Side-chain choices in a nanobody against BolA

How can a binder cover greasy side chains while also satisfying the polar groups beside them? That is the problem at this site on BolA, a DNA-binding transcriptional regulator from Moritella, where a helical surface adjoins a strand. All structures and outcomes here are computed predictions, and none comes from an assay.

Target sequence: MSLGNDIKQQLLASFDIQHLDVICDSHKHNVPPGTEIHFSVVIVTAEFEGKMLIARHRMVNTALVAQFEAGIHALSIHAYTPEQWAKKNDQDQKVPTSPDCLG

Starting nanobody: QVQLVETGGGLVQPGGSLRLSCTASGFTFTTGYMYWVRQAPGKGLEWLSEIDFEDGSTSYADSVKGRFTISRDNAKNTLYLQMNSLQPDDTAVYFCAKVLSHIIRRGELDTYWGQGTQVTVSS

Structure prediction before any mutation:
């Protein structure tokens, strides 16, 4: 079973998820050297309500301890409530986005 | 060397205002996020406000919403916390913190903290 699928299954087991994307992006530029196992996650759950980004990131980190030990080198996290996710999709239809968003 | 320095604390009367500054050196405000926390005497940390540098969004704890405003000046590498309508229970040491990116590396968030600035609200 791939590490990407392990991440997905662990997050589904750890949270009541409304939306989840797990993408392997180790081949993309803008990651540090030696980063052959890099993932991006979009995770949407009502469990993030009332929590700031630092708390949401800690929750995801805690859920994935075993996967980090198994070989995740870097994990990019996009953590939303269902309300934030709905507003983001609505605003994306009204405002053009920049293709250069990593830094 | 990465460093955060808070300034702008002091003694203020109830109902007064202060603006805290957090000046960064060693990085710029292009990725990640920053936040303000405070610690009142004998209490734990209370997270107050954050700003996400990727989309500019801001968040506030209910205890300060409507009274405190987080903002930034990227040219000066400075984060601000405007504090209005201060009350005695706002007395605390205030800290800023920087999380360098939305990326966890080796199970760790790369976080830097300032040394804090004292705010005292008293008659």
């Amino acid at each position: 079973m791939s590490l990407g699928n392990d991440i997905k299954q662990q997050l589904l087991a750890s949270f009541d998820i409304q939306h989840l994307d797990v993408i392997c992006d180790s081949h993309k530029h803008n990651v540090p050297p030696g980063t052959e196992i890099h993932f991006s996650v979009v995770i949407v759950t009502a469990e993030f309500e009332g929590k700031m980004l630092i708390a949401r990131h800690r929750m995801v980190n805690t859920a994935l301890v075993a996967q980090f030990e198994a070989g995740i080198h870097a994990l990019s996290i996009h953590a939303y409530t269902p309300e934030q996710w709905a507003k983001k999709n609505d605003q994306d239809q009204k405002v053009p986005t920049s293709p250069d968003c990593l830094g | 060397q990465v460093q955060l320095v808070e300034t702008g604390g002091g003694l203020v009367q109830p109902g007064g205002s202060l603006r805290l500054s957090c000046t960064a050196s060693g990085f710029t405000f292009t990725t990640g996020y920053m936040y303000w926390v405070r610690q009142a005497p004998g209490k734990g940390l209370e997270w107050l406000s954050e700003i996400d540098f990727e989309d500019g969004s801001t968040s506030y704890a209910d205890s300060v919403k409507g009274r405190f405003t987080i903002s930034r000046d990227n040219a000066k590498n400075t984060l601000y916390l405007q504090m209005n309508s201060l009350q005695p229970d706002d007395t605390a040491v205030y800290f800023c913190a920087k999380v360098l990116s939305h990326i966890i590396r080796r199970g760790e968030l790369d976080t830097y903290w300032g040394q804090g600035t004292q705010v005292t609200v008293s008659s």

Numbering runs sequentially along each chain, without an antibody scheme. Initially, binder Tyr33, Tyr35, Trp47, Glu50 and Asp52 gather around target Leu53 and Ile54, while the CDR3 loop hydrogen-bonds to the backbone of target His73, Leu75 and Ile77. Each round changes the binder and is compared with the parent sequence, the best design so far.

What does p.Asp55Glu do to binding? Little, by prediction, so the parent sequence stays. In CDR2, Asp55 has no steady contact, whereas the longer glutamate hydrogen-bonds to target Tyr80. That bond may only replace one with water.

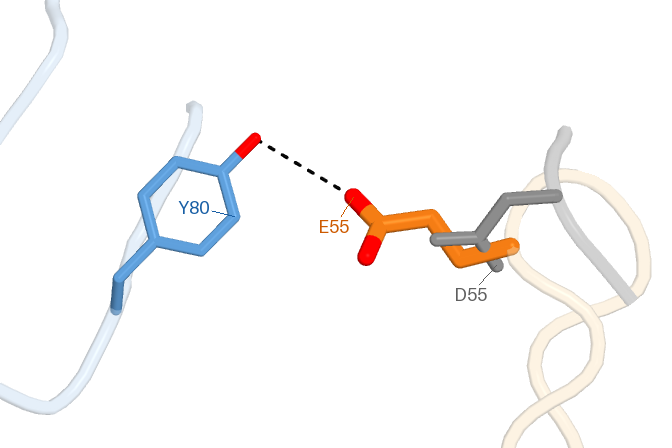
The p.Asp55Glu change beside target Tyr80, with the old side chain gray, the new one orange and the target blue. In every panel, a dashed line is a polar contact in that particular model; the text follows the consensus of the predictions, so the two can differ.

What is the expected effect of p.Ile104Phe/p.Arg105His? Binding is expected to diminish, and the pair is dropped. In CDR3, Ile104 rests against target Asn61, Phe68 and Ile77, while Arg105 grazes target His73 and Ala74. The variant cannot be placed reliably, so crowding by phenylalanine is only a guess, and neither change can be blamed alone.

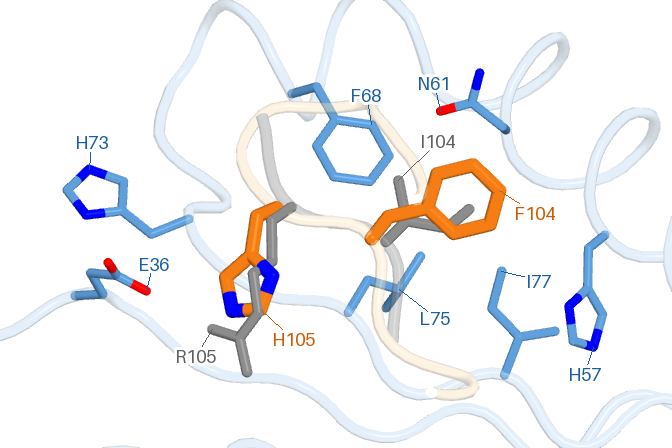
The p.Ile104Phe/p.Arg105His changes with target Asn61, Phe68, His73 and Ile77.

Would the binder hold more firmly with p.Ile103Thr/p.Arg105His? Yes, in the model, and both changes carry forward. Threonine keeps isoleucine's contacts with target Ala74 and Ser76, adds Leu75 and hydrogen-bonds to Ser76. Binder His105 settles against target Ala74, which arginine only brushes. A hydroxyl plausibly suits this partly polar strand, but the credit belongs to the pair.

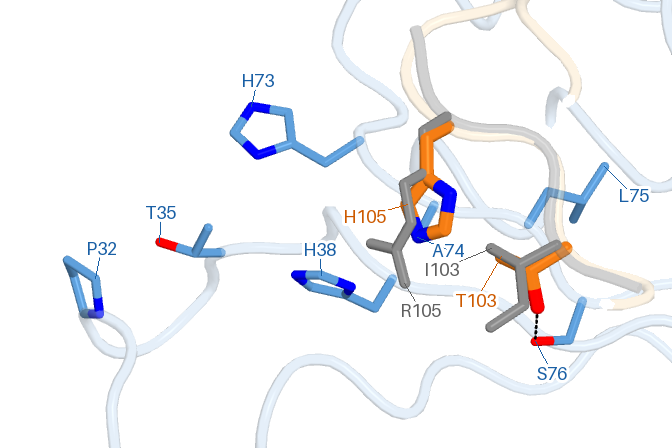
The p.Ile103Thr/p.Arg105His changes with target His73, Ala74, Leu75 and Ser76.

How does p.Gly107Ala affect binding? It impairs predicted binding and is set aside. This CDR3 position keeps its backbone hydrogen bond to target Asn61, and the added methyl meets target Phe68. The contacts show no loss, so perhaps the loop needs glycine's backbone freedom.

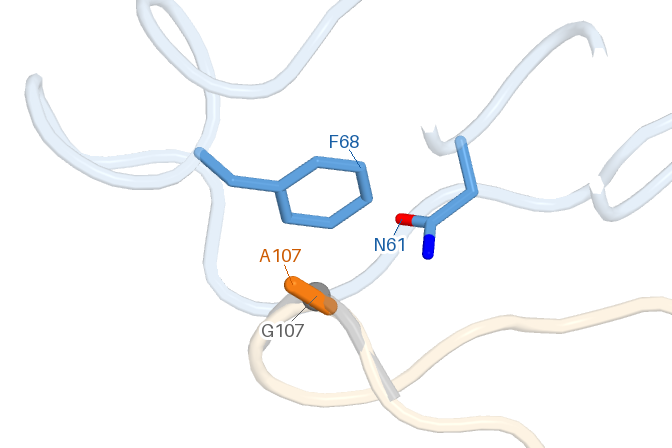
The p.Gly107Ala change with target Asn61 and Phe68.

What should we expect from p.Gly107Thr/p.Leu109Ile? Weaker binding is predicted, so the parent sequence stands. Thr107 retains the bond to target Asn61 and touches Phe68, while Ile109 extends leucine's contact with target His57 to Ile54 and Arg58. Binder Arg106, however, stops leaning on target His73. A branched residue replacing glycine may distort the loop, though this round cannot separate the changes.

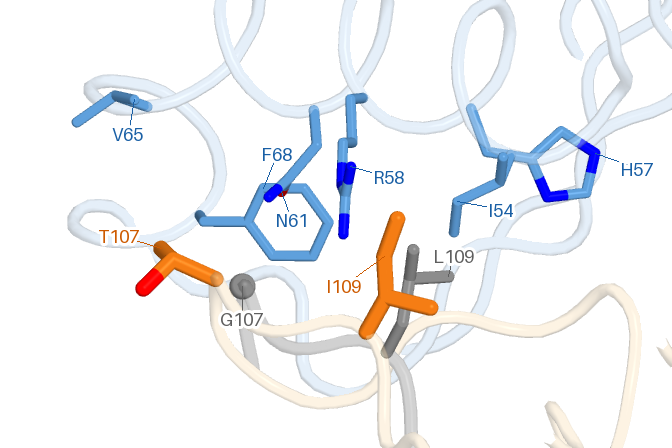
The p.Gly107Thr/p.Leu109Ile changes with target Ile54, His57, Arg58, Asn61 and Phe68.

Would p.Leu109Ile alone give a firmer hold? Yes, the computed hold is firmer, and the change is kept. Leucine meets only target His57, whereas isoleucine also reaches Ile54 and Arg58, apparently fitting the helix better in this setting. That points to Thr107 as the previous round's liability.

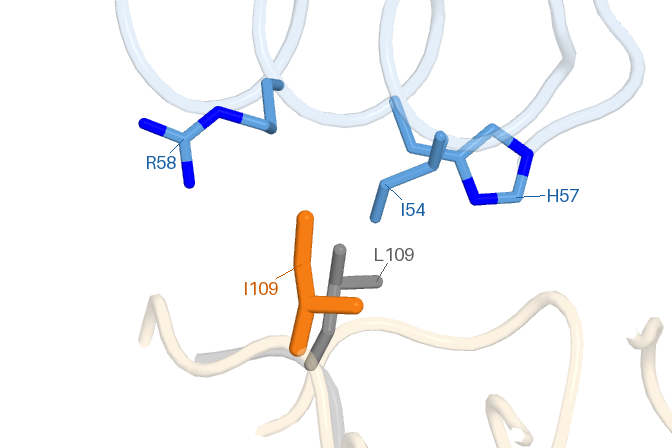
The p.Leu109Ile change with target Ile54, His57 and Arg58.

What does p.His102Phe/p.His105Tyr do to binding? It greatly impairs modelled binding, and both changes are discarded. Tyr105 touches target Ala74 as histidine does. Phe102 keeps the backbone bond to target Ile77 and spreads from His57 onto Leu53 and Ile54. Binder Tyr35 gains target Met52, but binder Tyr33 loses target Ile54 and His57, hydrogen bond included. The phenyl ring may be displacing that tyrosine, although neither change is isolated here.

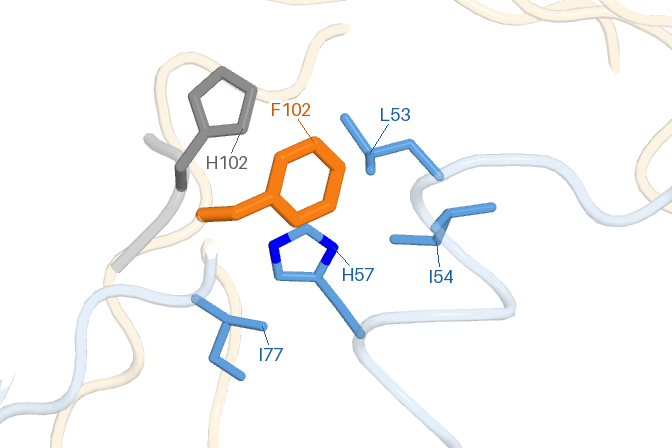
The p.His102Phe change with target Leu53, Ile54, His57 and Ile77.

What effect is expected of p.Glu108Arg? It is expected to enhance binding, and it joins the parent sequence. Glutamate at this CDR3 position has no steady partner, and arginine merely skims target Asn61. Contacts do not explain the gain, though the charge reversal might.

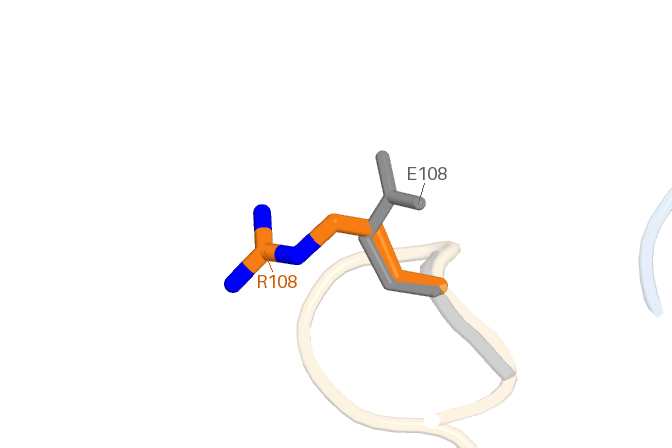
The p.Glu108Arg change, with no target residue near enough to draw.

With p.Arg106Asn, would the binder grip more tightly? No, the predicted grip is about the same, and Arg106 stays. Asparagine gives up arginine's packing and additional hydrogen bond with target His73 but preserves the bond between their backbones, which may be what matters here.

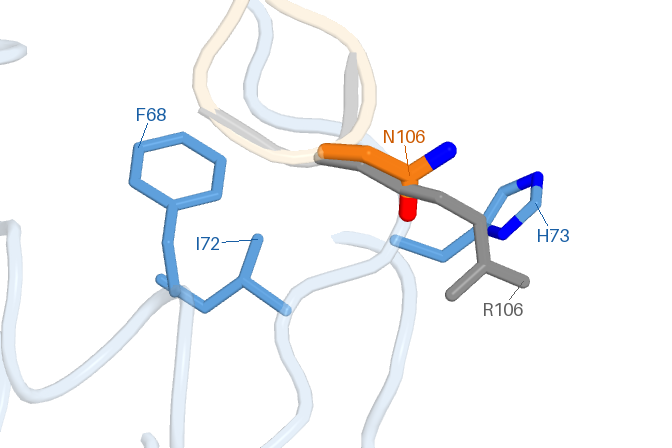
The p.Arg106Asn change with target Phe68, Ile72 and His73.

How does binding respond to p.Tyr33Arg? It is predicted to fall sharply, so tyrosine remains. From CDR1, Tyr33 covers target Leu53, Ile54 and His57 and hydrogen-bonds to that histidine. Arginine retains only Leu53, and binder Thr103 also loses its packing against target Ser76. A flexible, charged chain seems a poor substitute for a broad ring tipped with a hydroxyl.

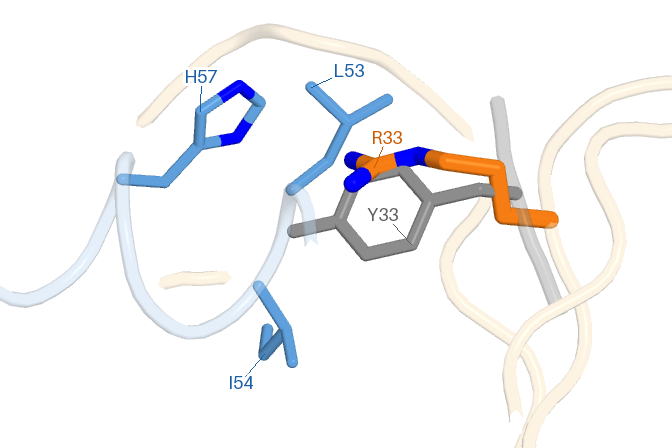
The p.Tyr33Arg change with target Leu53, Ile54 and His57.

What is the likely effect of p.Arg108Lys? Essentially none is expected, and Arg108 is retained. Both side chains only graze target Asn61, and both are positive, consistent with charge mattering more than shape here.

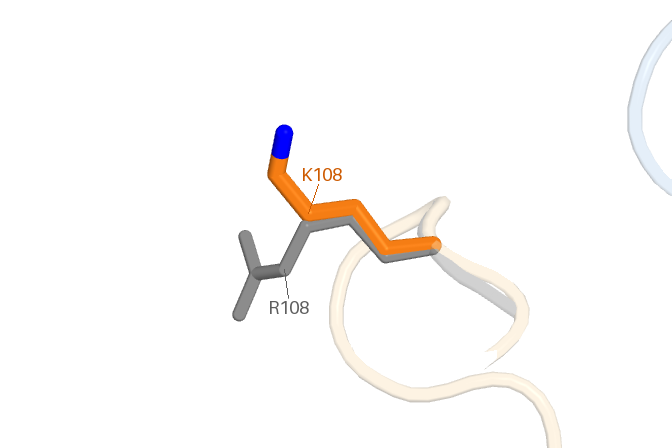
The p.Arg108Lys change, with no target residue close enough to show.

Would p.Thr111Glu make the binder hold more firmly? Yes, by prediction, and it carries forward. Threonine at this CDR3 position makes no lasting contact, whereas glutamate forms a salt bridge with target Arg58. Its length and negative charge probably let it engage this positive spot on the helix.

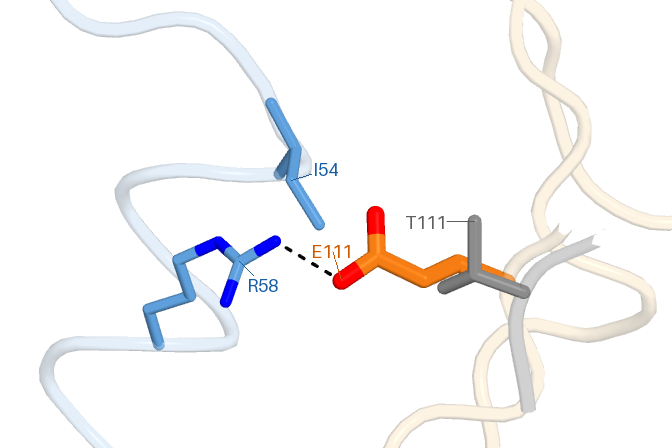
The p.Thr111Glu change with target Ile54 and Arg58.

What happens to binding with p.His102Glu/p.Thr103Ile? Computed binding suffers badly, and the pair is rejected. Glu102 preserves the contact with target His57 and the backbone bond to Ile77. Ile103 loses target Leu75 and the hydrogen bond to Ser76, while binder His105 leaves target Ala74. Both a partly buried charge and a looser fit along the strand could contribute.

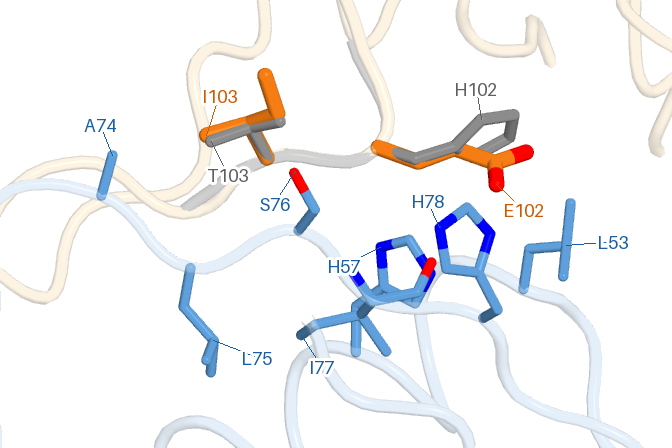
The p.His102Glu/p.Thr103Ile changes with target His57, Ala74, Leu75, Ser76 and Ile77.

What can be expected from p.Ser59Met? No appreciable effect on binding is predicted, so serine stays. In CDR2, Ser59 hardly reaches target Met52, while methionine lies along target Gly50, Lys51 and Met52. The cost of immobilizing a flexible chain may cancel the extra contact.

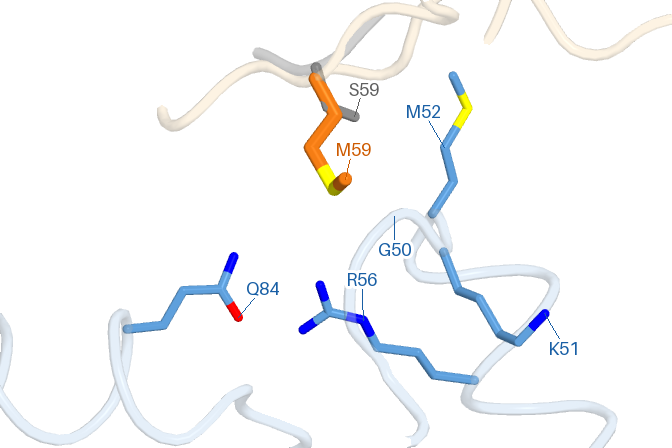
The p.Ser59Met change with target Gly50, Lys51 and Met52.

Would p.His102Phe by itself tighten the hold? No, the modelled hold is less firm, and histidine is kept. Phenylalanine maintains the contact with target His57 and the backbone bond to Ile77, and adds Leu53, so contacts alone do not explain the loss. A smaller, polar ring may suit this position, which would also fit both paired rounds that replace it.

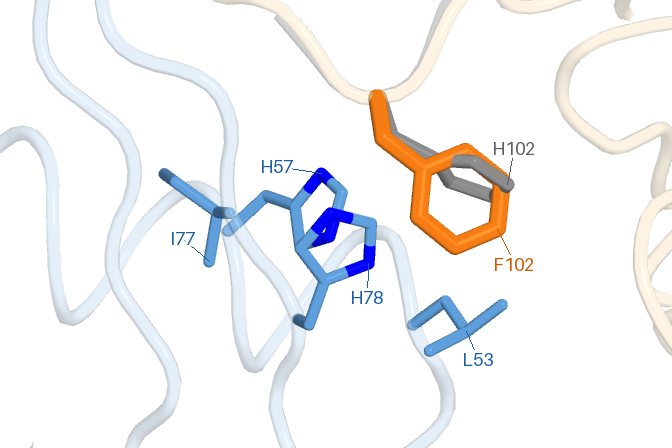
The p.His102Phe change with target Leu53, His57, Ile77 and His78.

What does p.Ile109Leu do to binding? Predicted binding is about level, and Ile109 remains. Leucine trades target Ile54, His57 and Arg58 for Asn61. Isoleucine's earlier advantage may therefore depend on its neighbors, since binder positions 108 and 111 now differ.

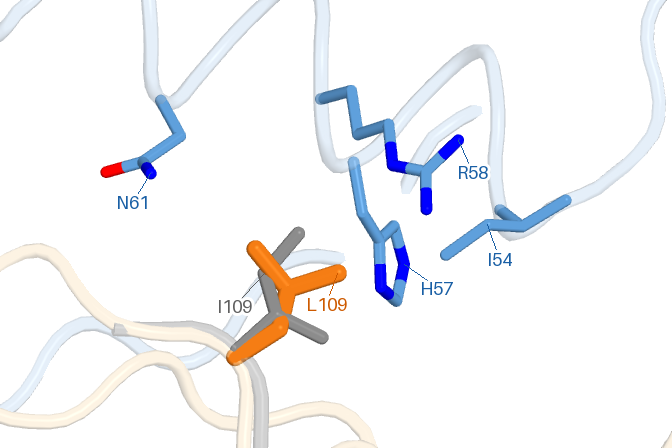
The p.Ile109Leu change with target Ile54, His57, Arg58 and Asn61.

What is the expected effect of p.Gly107Pro/p.Glu111Gly? Binding is expected to diminish greatly, and the parent sequence stands. The variant has no trustworthy placement, so its contacts are unknown. Proline restricts the backbone and lacks an amide hydrogen, which could disrupt the bond to target Asn61, while glycine cannot replace glutamate's salt bridge to target Arg58. Either or both may be responsible.

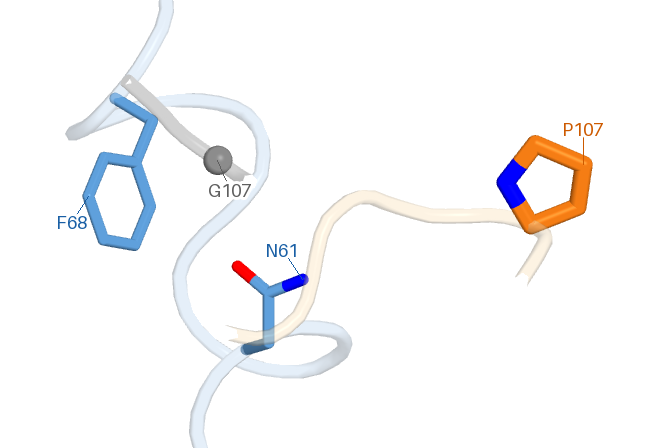
The p.Gly107Pro change, laid onto the earlier design's pose, with target Asn61 and Phe68.

The best design in the series carries p.Ile103Thr/p.Arg105His/p.Glu108Arg/p.Leu109Ile/p.Thr111Glu. It is predicted to bind far better than the start, with a confidently modelled interface.

Final nanobody: QVQLVETGGGLVQPGGSLRLSCTASGFTFTTGYMYWVRQAPGKGLEWLSEIDFEDGSTSYADSVKGRFTISRDNAKNTLYLQMNSLQPDDTAVYFCAKVLSHTIHRGRIDEYWGQGTQVTVSS

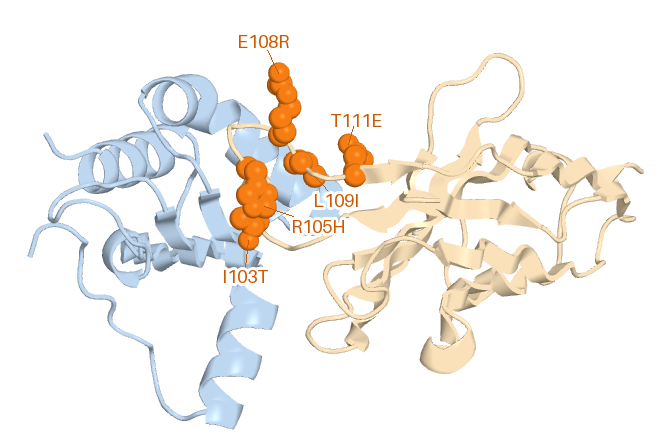
The whole final complex, with the target pale blue, the binder pale orange and side chains that differ from the start as orange spheres.

Against this target, the predictions favor a CDR3 whose backbone at positions 102, 104 and 106 pairs with target Ile77, Leu75 and His73. Along that loop they favor histidine at 102, the small polar Thr103 together with His105, aliphatic Ile104 (replaced only within a pair) and glycine at 107. On the target helix, they favor binder Tyr33 covering Leu53, Ile54 and His57, a branched hydrophobic residue at binder position 109, and glutamate at 111 opposite target Arg58. Arginine or lysine serves at binder position 108.

The predictions argue against a side chain at binder position 107, phenylalanine and possibly glutamate at 102, and arginine at 33. Extra contacts from binder positions 55 and 59 bring no clear predicted benefit.